# Nanobody variants against a GAF domain-containing protein

The target is a GAF domain-containing protein from Alphaproteobacteria.

Target sequence: MTTLTVDLSVLMRAQTQLNQPYSLFQTVQDICEARFGFRFLTVLKNLPGTGNVMRMHSSEPDYPTGALKPMGLTEWGKVVLDGGQSWLGNSREDVLWAFPDAELILSKGCEACACAPVVWAGRCVGVLSLNAARDSYSSEDMTDINLIAQTLAPALI

Starting nanobody, numbered sequentially along its chain: ELQLVESGGGLVQAGGSLTVSCAASGFTFSNYVMHWSRQAPGKERELVATIKPSGVAYYADTVKGRFTISRDNAKNTLYLQMNSLKPEDTAMYYCARYVIGEHSGFYWGQGTQVTVSG

Predicted starting complex, target first:
């Protein structure tokens, strides 16, 4: 079995556990920590028709759950939320381009961000984001992160 | 079957250098973030350095600029090169991997002792 196949098997089992969506979010976080590492990780839910996303999960206290972010009208939002495309930033300039709250991200030492859309029935329902130091994530990492992110769909629809 | 075996520890004079190694088995080493931690007598275990599969590294402030973590994915081996050693670097050094399970957490090797004499 490939490492990704093991990850996905663990995540499919996590979907059957009580205490959802917390059990699933925590399992995604644990796998991502072991495989890719991050300074902090978030899960966003896309709120169609509002121009907002809602943070459903966060490993970082400075990024609390329940917060609304007006990401739908950003250039990043057009790529990730409207287009359902993954996005990988690996520089300070990329973070500044992507996020209205870039200064807080940068203050945590994060100059890289891997954003994987969760796509259900052709629509981006949410985003898994990993944040870390510059050049932390490769395109190969992004392939696996994208597939791991899809396991979140039941918690975001 | 996960095993992490540290080696290369010893006695070194202050200002000297030492490299410790960790042989890994029972998992696909190249796909995981790896760590070095240390524990001095009477102190809590502290994270020293972290290295991603890509080779990107992170260091505790207390060792930044003096220590270098590296990995050889073909040999399933993790390294810590320690330069400009100080007596306060004296500790048992542990190789670690984060493990997912009922109680997720770090799996540690048995450690290798590094002693820096003044």
């Amino acid at each position: 079995m490939t490492t990704l196949t093991v990850d996905l098997s663990v995540l499919m089992r996590a979907q059957t556990q009580l205490n959802q969506p917390y059990s699933l979010f925590q399992t995604v976080q644990d796998i991502c920590e072991a495989r890719f590492g991050f300074r902090f990780l978030t899960v966003l839910k896309n709120l169609p028709g509002t121009g907002n996303v809602m943070r459903m999960h966060s490993s970082e206290p400075d990024y609390p759950t329940g917060a609304l972010k007006p990401m739908g009208l950003t250039e990043w939002g057009k790529v990730v939320l409207d287009g359902g495309q993954s996005w990988l930033g690996n520089s300070r300039e990329d973070v500044l381009w992507a996020f209205p709250d870039a200064e807080l991200i940068l203050s945590k030492g994060c100059e890289a961000c891997a954003c994987a859309p969760v796509v259900w029935a052709g629509r981006c329902v949410g985003v898994l984001s990993l944040n870390a130091a510059r050049d932390s994530y490769s395109s190969e990492d992004m392939t696996d992160i994208n597939l791991i992110a899809q396991t979140l769909a039941p918690a975001l629809i | 079957e996960l095993q992490l075996v540290e080696s290369g520890g010893g006695l070194v004079q202050a200002g000297g250098s030492l490299t410790v190694s960790c042989a890994a088995s029972g998992f696909t080493f190249s796909n995981y973030v790896m760590h070095w931690s240390r524990q001095a007598p009477g102190k809590e275990r502290e994270l020293v350095a972290t290295i991603k599969p890509s080779g990107v590294a992170y260091y505790a402030d207390t060792v930044k600029g003096r220590f270098t973590i590296s990995r050889d994915n073909a040999k399933n081996t993790l390294y810590l090169q320690m330069n400009s050693l100080k007596p306060e670097d004296t500790a048992m050094y542990y190789c670690a991997r984060y493990v997912i399970g009922e109680h997720s957490g770090f799996y540690w090797g048995q450690g290798t002792q590094v002693t820096v004499s003044g």

All structures and binding outcomes described here are computed predictions, not measurements.

1. What does phenylalanine in place of Tyr98 do in the nanobody's CDR3? It is predicted to be neutral, so the starting sequence remains the working design. Tyrosine rests against the target's helical residues Asp30, Glu33 and Ala34, and phenylalanine keeps all but Glu33. Meanwhile, binder Lys52 trades its hydrogen bonds to the backbone of target Phe36 and Gly37 for one to Ser136.

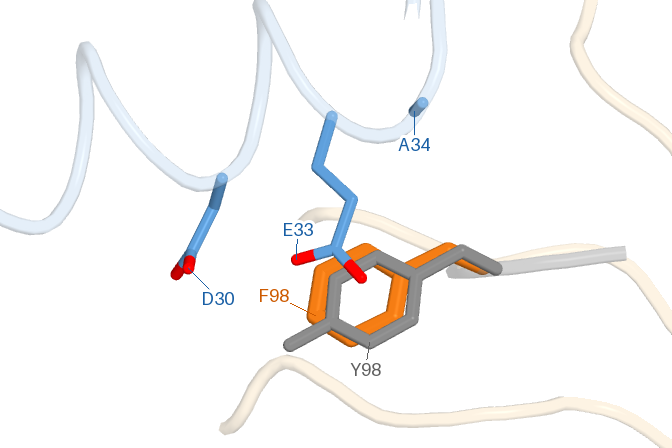
Phenylalanine (orange) in place of Tyr98 (gray), with target Asp30, Glu33 and Ala34 in blue. Dashes in these pictures mark polar contacts in a single prediction; the text follows the consensus of the predictions, so the two can differ.

2. How does glycine in place of Ser54, in CDR2, fare? The variant ranks lower and is dropped. Serine only grazes target loop residues Asp135 and Ser136, yet with glycine the complex cannot be modelled reliably. Such faint contacts explain little, though glycine may make CDR2 too flexible.

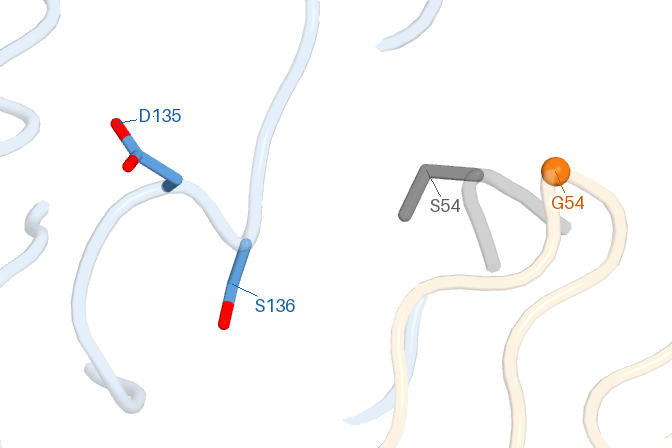
Glycine in place of Ser54, near target Asp135 and Ser136.

3. What follows from tryptophan in place of Tyr98? This mutation is predicted to be deleterious, and tyrosine stays. No dependable binding arrangement emerges, perhaps because the double ring is too large for tyrosine's spot against target Asp30, Glu33 and Ala34.

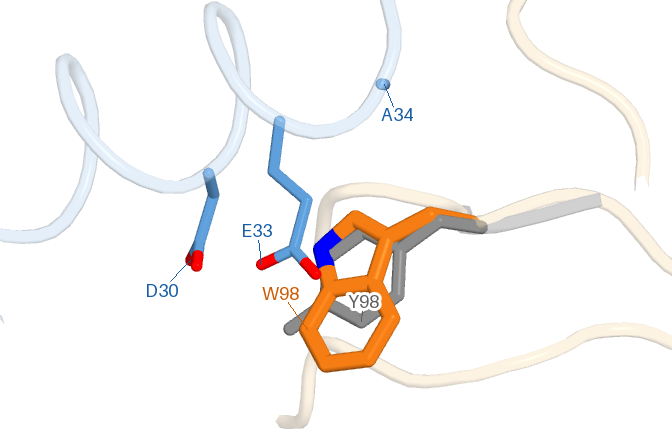
Tryptophan in place of Tyr98, with target Asp30, Glu33 and Ala34.

4. Where does aspartate in place of Asn31, in CDR1, rank? It ranks higher and enters the working design. Both residues lie against target Thr3 and Arg35, hydrogen-bonding to the first and making a backbone hydrogen bond with the second. Since the contacts are unchanged, the gain may come from placing a negative charge near the positive arginine.

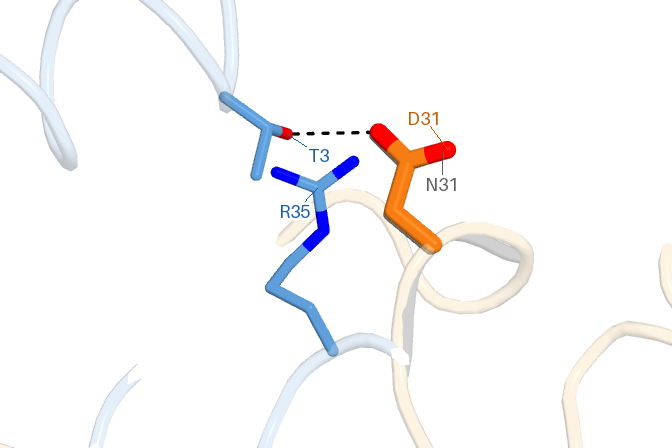
Aspartate in place of Asn31, beside target Thr3 and Arg35.

5. What happens with alanine in place of Pro53, in CDR2? The variant ranks about level with the working design and is not adopted. Proline just brushes target Arg35 and alanine makes no lasting contact, which suggests that this side chain adds little to the interface.

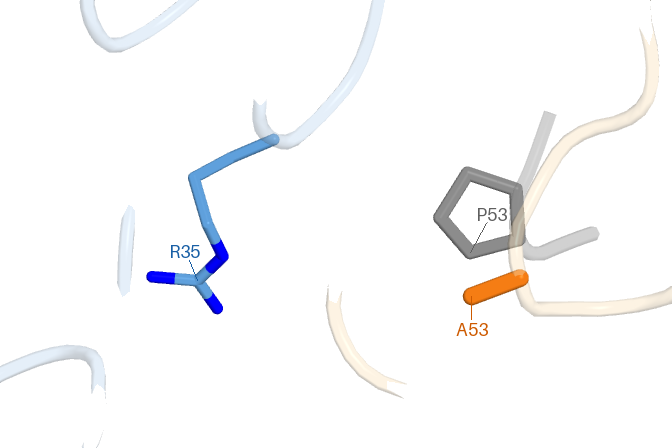
Alanine in place of Pro53, near target Arg35.

6. How does methionine in place of Ile100, in CDR3, affect the complex? It is predicted to destabilize it and is set aside. Methionine keeps isoleucine's contacts with target Asp30 and Ile31 and also reaches Ala34, but binder Thr28 loses a hydrogen bond to target Thr3. The longer, more flexible side chain may shift how the nanobody sits on the helix.

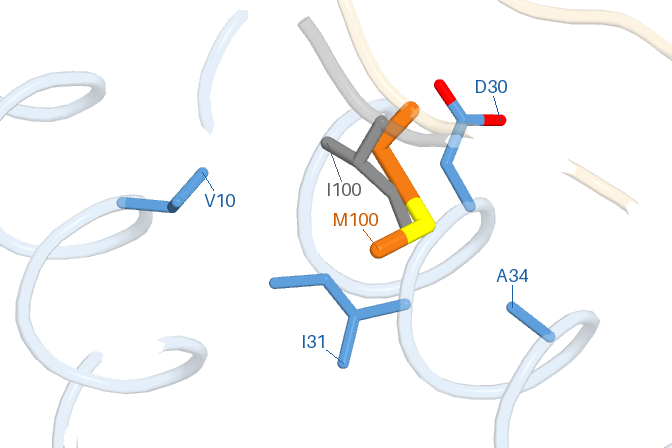
Methionine in place of Ile100, with target Val10, Asp30, Ile31 and Ala34.

7. What is the effect of tyrosine in place of Val33, in CDR1? The variant ranks far worse, so valine stays. Valine touches target Phe36 while its backbone hydrogen-bonds to that of target Ala34. With tyrosine, the nanobody has no reliable placement, plausibly because a ring cannot fit where the two backbones come so close.

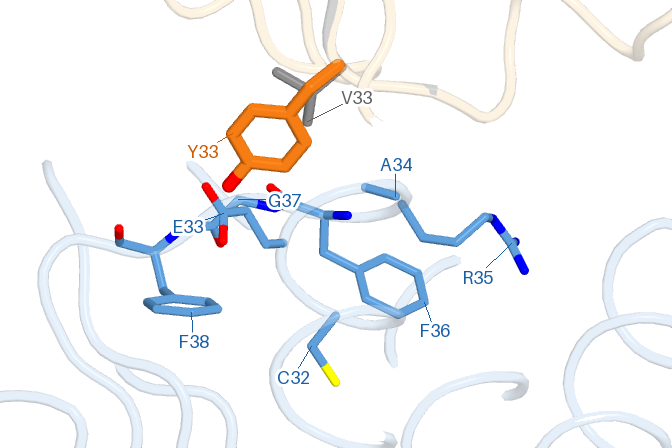
Tyrosine in place of Val33, overlaid on the working design's pose near target Ala34 and Phe36.

8. And histidine in place of Val33? This mutation is predicted to be strongly deleterious and is also discarded. Again no trustworthy model of the complex results. Histidine is smaller than tyrosine but bulkier and more polar than valine, so it may likewise disturb the close approach to target Ala34 and Phe36.

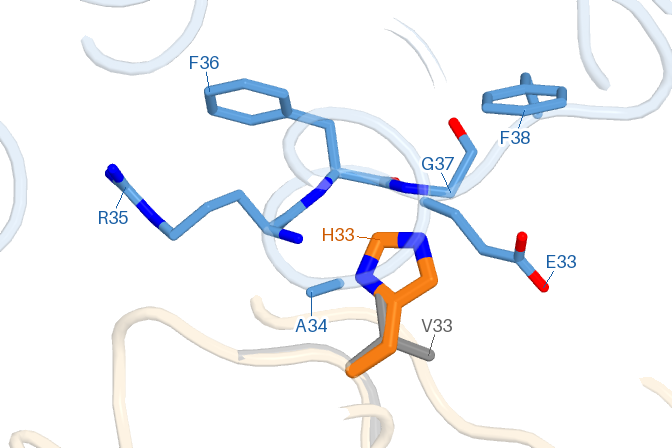
Histidine in place of Val33, overlaid on the working design's pose near target Ala34 and Phe36.

9. What does phenylalanine in place of Tyr98 do now that the binder carries Asp31? This time it ranks better and is kept. Tyrosine's hydrogen bond to target Asp30, present in this background, is lost, but the ring still meets Asp30, Glu33 and Ala34, and binder Ser104 now nestles against that aspartate. The contrast with the first variant suggests that a mutation's value depends on the rest of the interface.

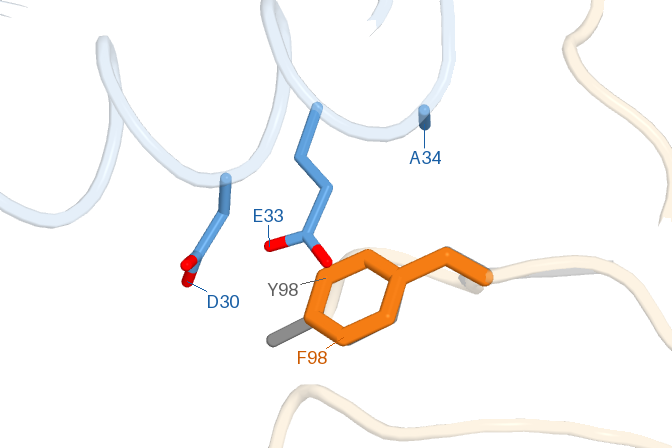
Phenylalanine in place of Tyr98, beside target Asp30, Glu33 and Ala34.

10. How does serine in place of Tyr32, in CDR1, compare? It ranks far lower, and the working design is unchanged. Tyrosine spans target Thr3, Ala34 and Arg35, whereas the serine variant finds no well-defined position on the target. Serine is probably too small to cover that surface.

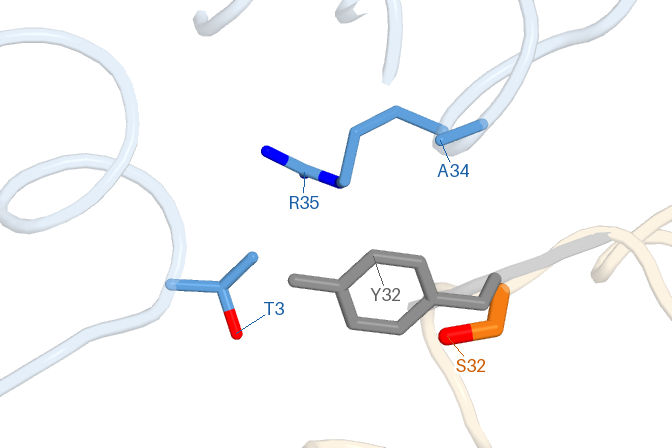
Serine in place of Tyr32, laid onto the working design's pose with target Thr3, Ala34 and Arg35.

11. What comes of aspartate in place of Ser104, in CDR3? It is predicted to destabilize the complex greatly and is rejected. Serine sits against target Asp30 and hydrogen-bonds to it. With aspartate the binding geometry becomes uncertain, most likely because two negative charges would be pushed together.

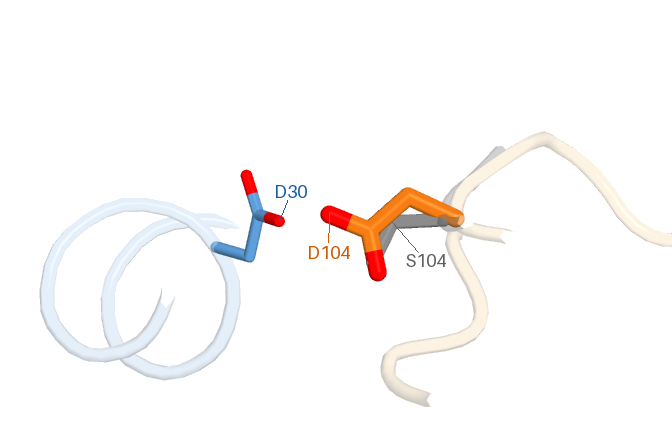
Aspartate in place of Ser104, laid onto the working design's pose with target Asp30.

12. How does tyrosine in place of Phe106, also in CDR3, fare? The mutation is predicted to be beneficial and is carried forward. Phenylalanine hardly reaches target Glu33, while tyrosine hydrogen-bonds to it. The added hydroxyl is a good donor for a carboxylate, which probably accounts for the gain.

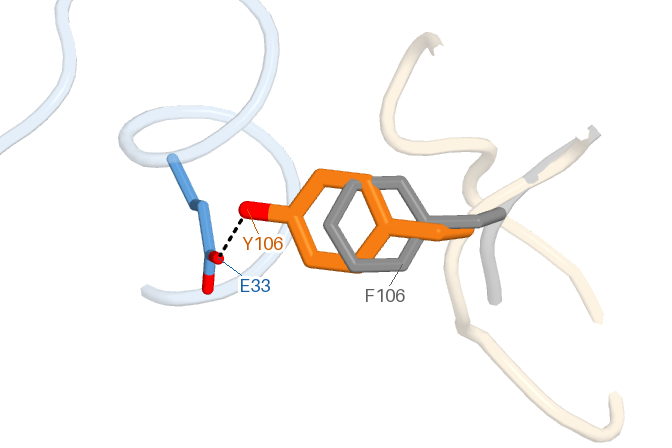
Tyrosine in place of Phe106, beside target Glu33.

13. What about arginine in place of Val56, in CDR2? It is predicted to be neutral, and valine remains. Valine makes glancing contact with target Asp135, whereas arginine hydrogen-bonds to the backbone of Arg134 in the same loop. The cost of pinning down a long, charged side chain may cancel the value of that bond.

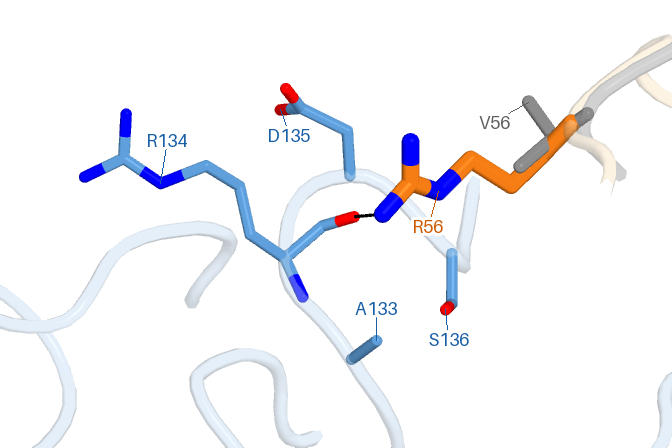
Arginine in place of Val56, with target Ala133, Arg134, Asp135 and Ser136.

14. Where does valine in place of Ile100 rank? It ranks higher and joins the working design. Both side chains touch target Asp30 and Ile31, so the contacts alone do not explain the difference. Taken with the methionine variant, it suggests that a shorter hydrophobic side chain fits more easily against this helix.

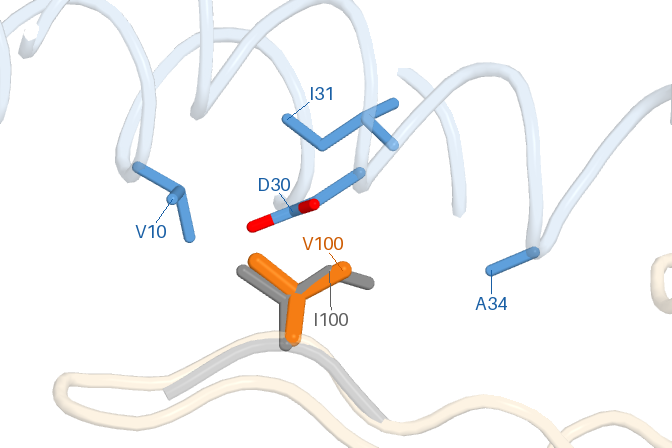
Valine in place of Ile100, with target Val10, Asp30, Ile31 and Ala34.

15. What happens with aspartate in place of Tyr58, in CDR2? It is predicted to stabilize the complex and is retained. Tyrosine has no consistent partner on the target, but aspartate forms a salt bridge with Arg39 on a target strand. Binder Lys52 also settles against target Gly37 and loses its hydrogen bond to the Phe36 backbone, a loss the new charge pair appears to outweigh.

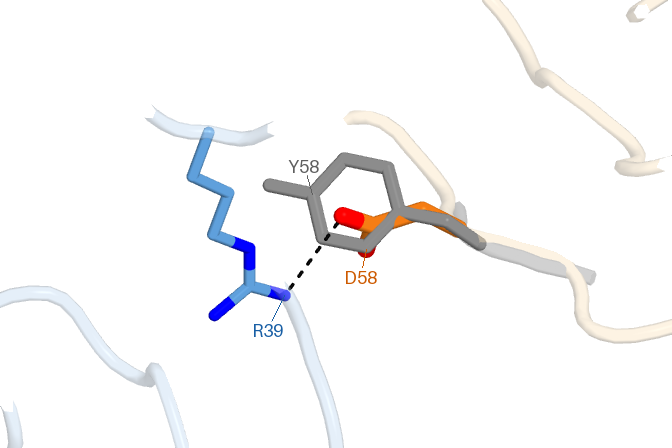
Aspartate in place of Tyr58, beside target Arg39.

16. What is the effect of leucine in place of Tyr32? The variant ranks far worse and is dropped. Leucine holds on to target Ala34 and Arg35 but misses Thr3, while binder Lys52 swaps its contact with target Gly37 for a hydrogen bond to the Phe36 backbone. As with serine, the likely problem is the loss of tyrosine's broad, far-reaching ring.

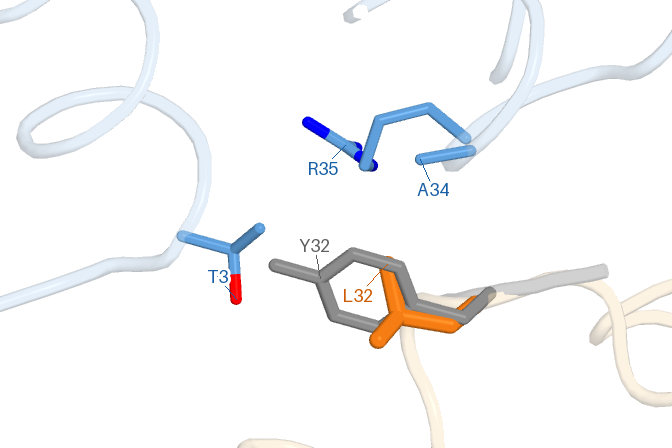
Leucine in place of Tyr32, with target Thr3, Ala34 and Arg35.

17. How does glutamine in place of Lys52, in CDR2, compare? It ranks about the same, so lysine stays. Lysine leans on target Gly37 and Ser136, whereas glutamine gives up Gly37, keeps Ser136 and adds a hydrogen bond to it. The exchange seems even, implying that a positive charge is not essential here.

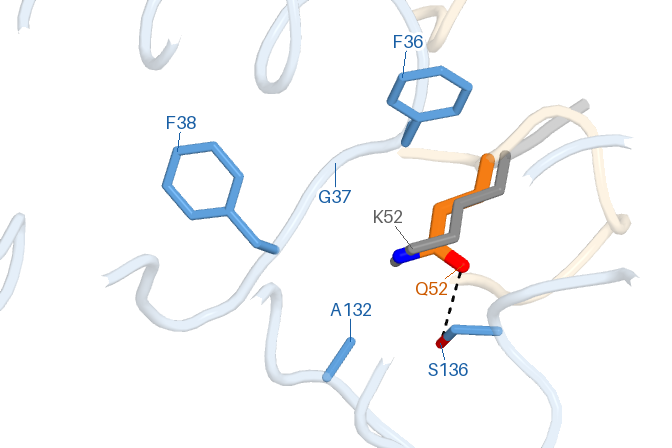
Glutamine in place of Lys52, near target Gly37 and Ser136.

The best design overall carries Asp31, Asp58, Phe98, Val100 and Tyr106. It ranks far higher than the starting nanobody, and its interface is predicted with confidence.

Final sequence: ELQLVESGGGLVQAGGSLTVSCAASGFTFSDYVMHWSRQAPGKERELVATIKPSGVADYADTVKGRFTISRDNAKNTLYLQMNSLKPEDTAMYYCARFVVGEHSGYYWGQGTQVTVSG

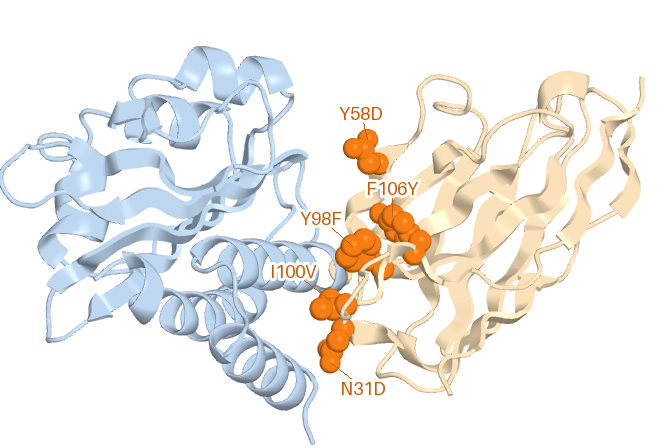
The final complex, with the target pale blue, the nanobody pale orange and the side chains that differ from the start as orange spheres.

The predictions favor a binder that fits CDR1 and CDR3 closely around the target's helical stretch from Asp30 to Phe36. In CDR1, they favor tyrosine at position 32, reaching target Thr3, Ala34 and Arg35, and a compact valine at 33, where the backbones meet. In CDR3, they favor a single aromatic ring at 98, preferably phenylalanine once binder Asp31 is present, a short hydrophobic residue at 100, and a small, uncharged hydrogen-bond donor at 104.

Around this core, they favor complementary polar groups: aspartates at binder positions 31 and 58 near target Arg35 and Arg39, and a tyrosine hydroxyl at 106 for target Glu33. Binder positions 52, 53 and 56 each tolerate the one alternative tried. The predictions weigh most heavily against rings at 33, smaller side chains at 32 and a negative charge at 104, and they also disfavor tryptophan at 98, methionine at 100 and glycine at 54.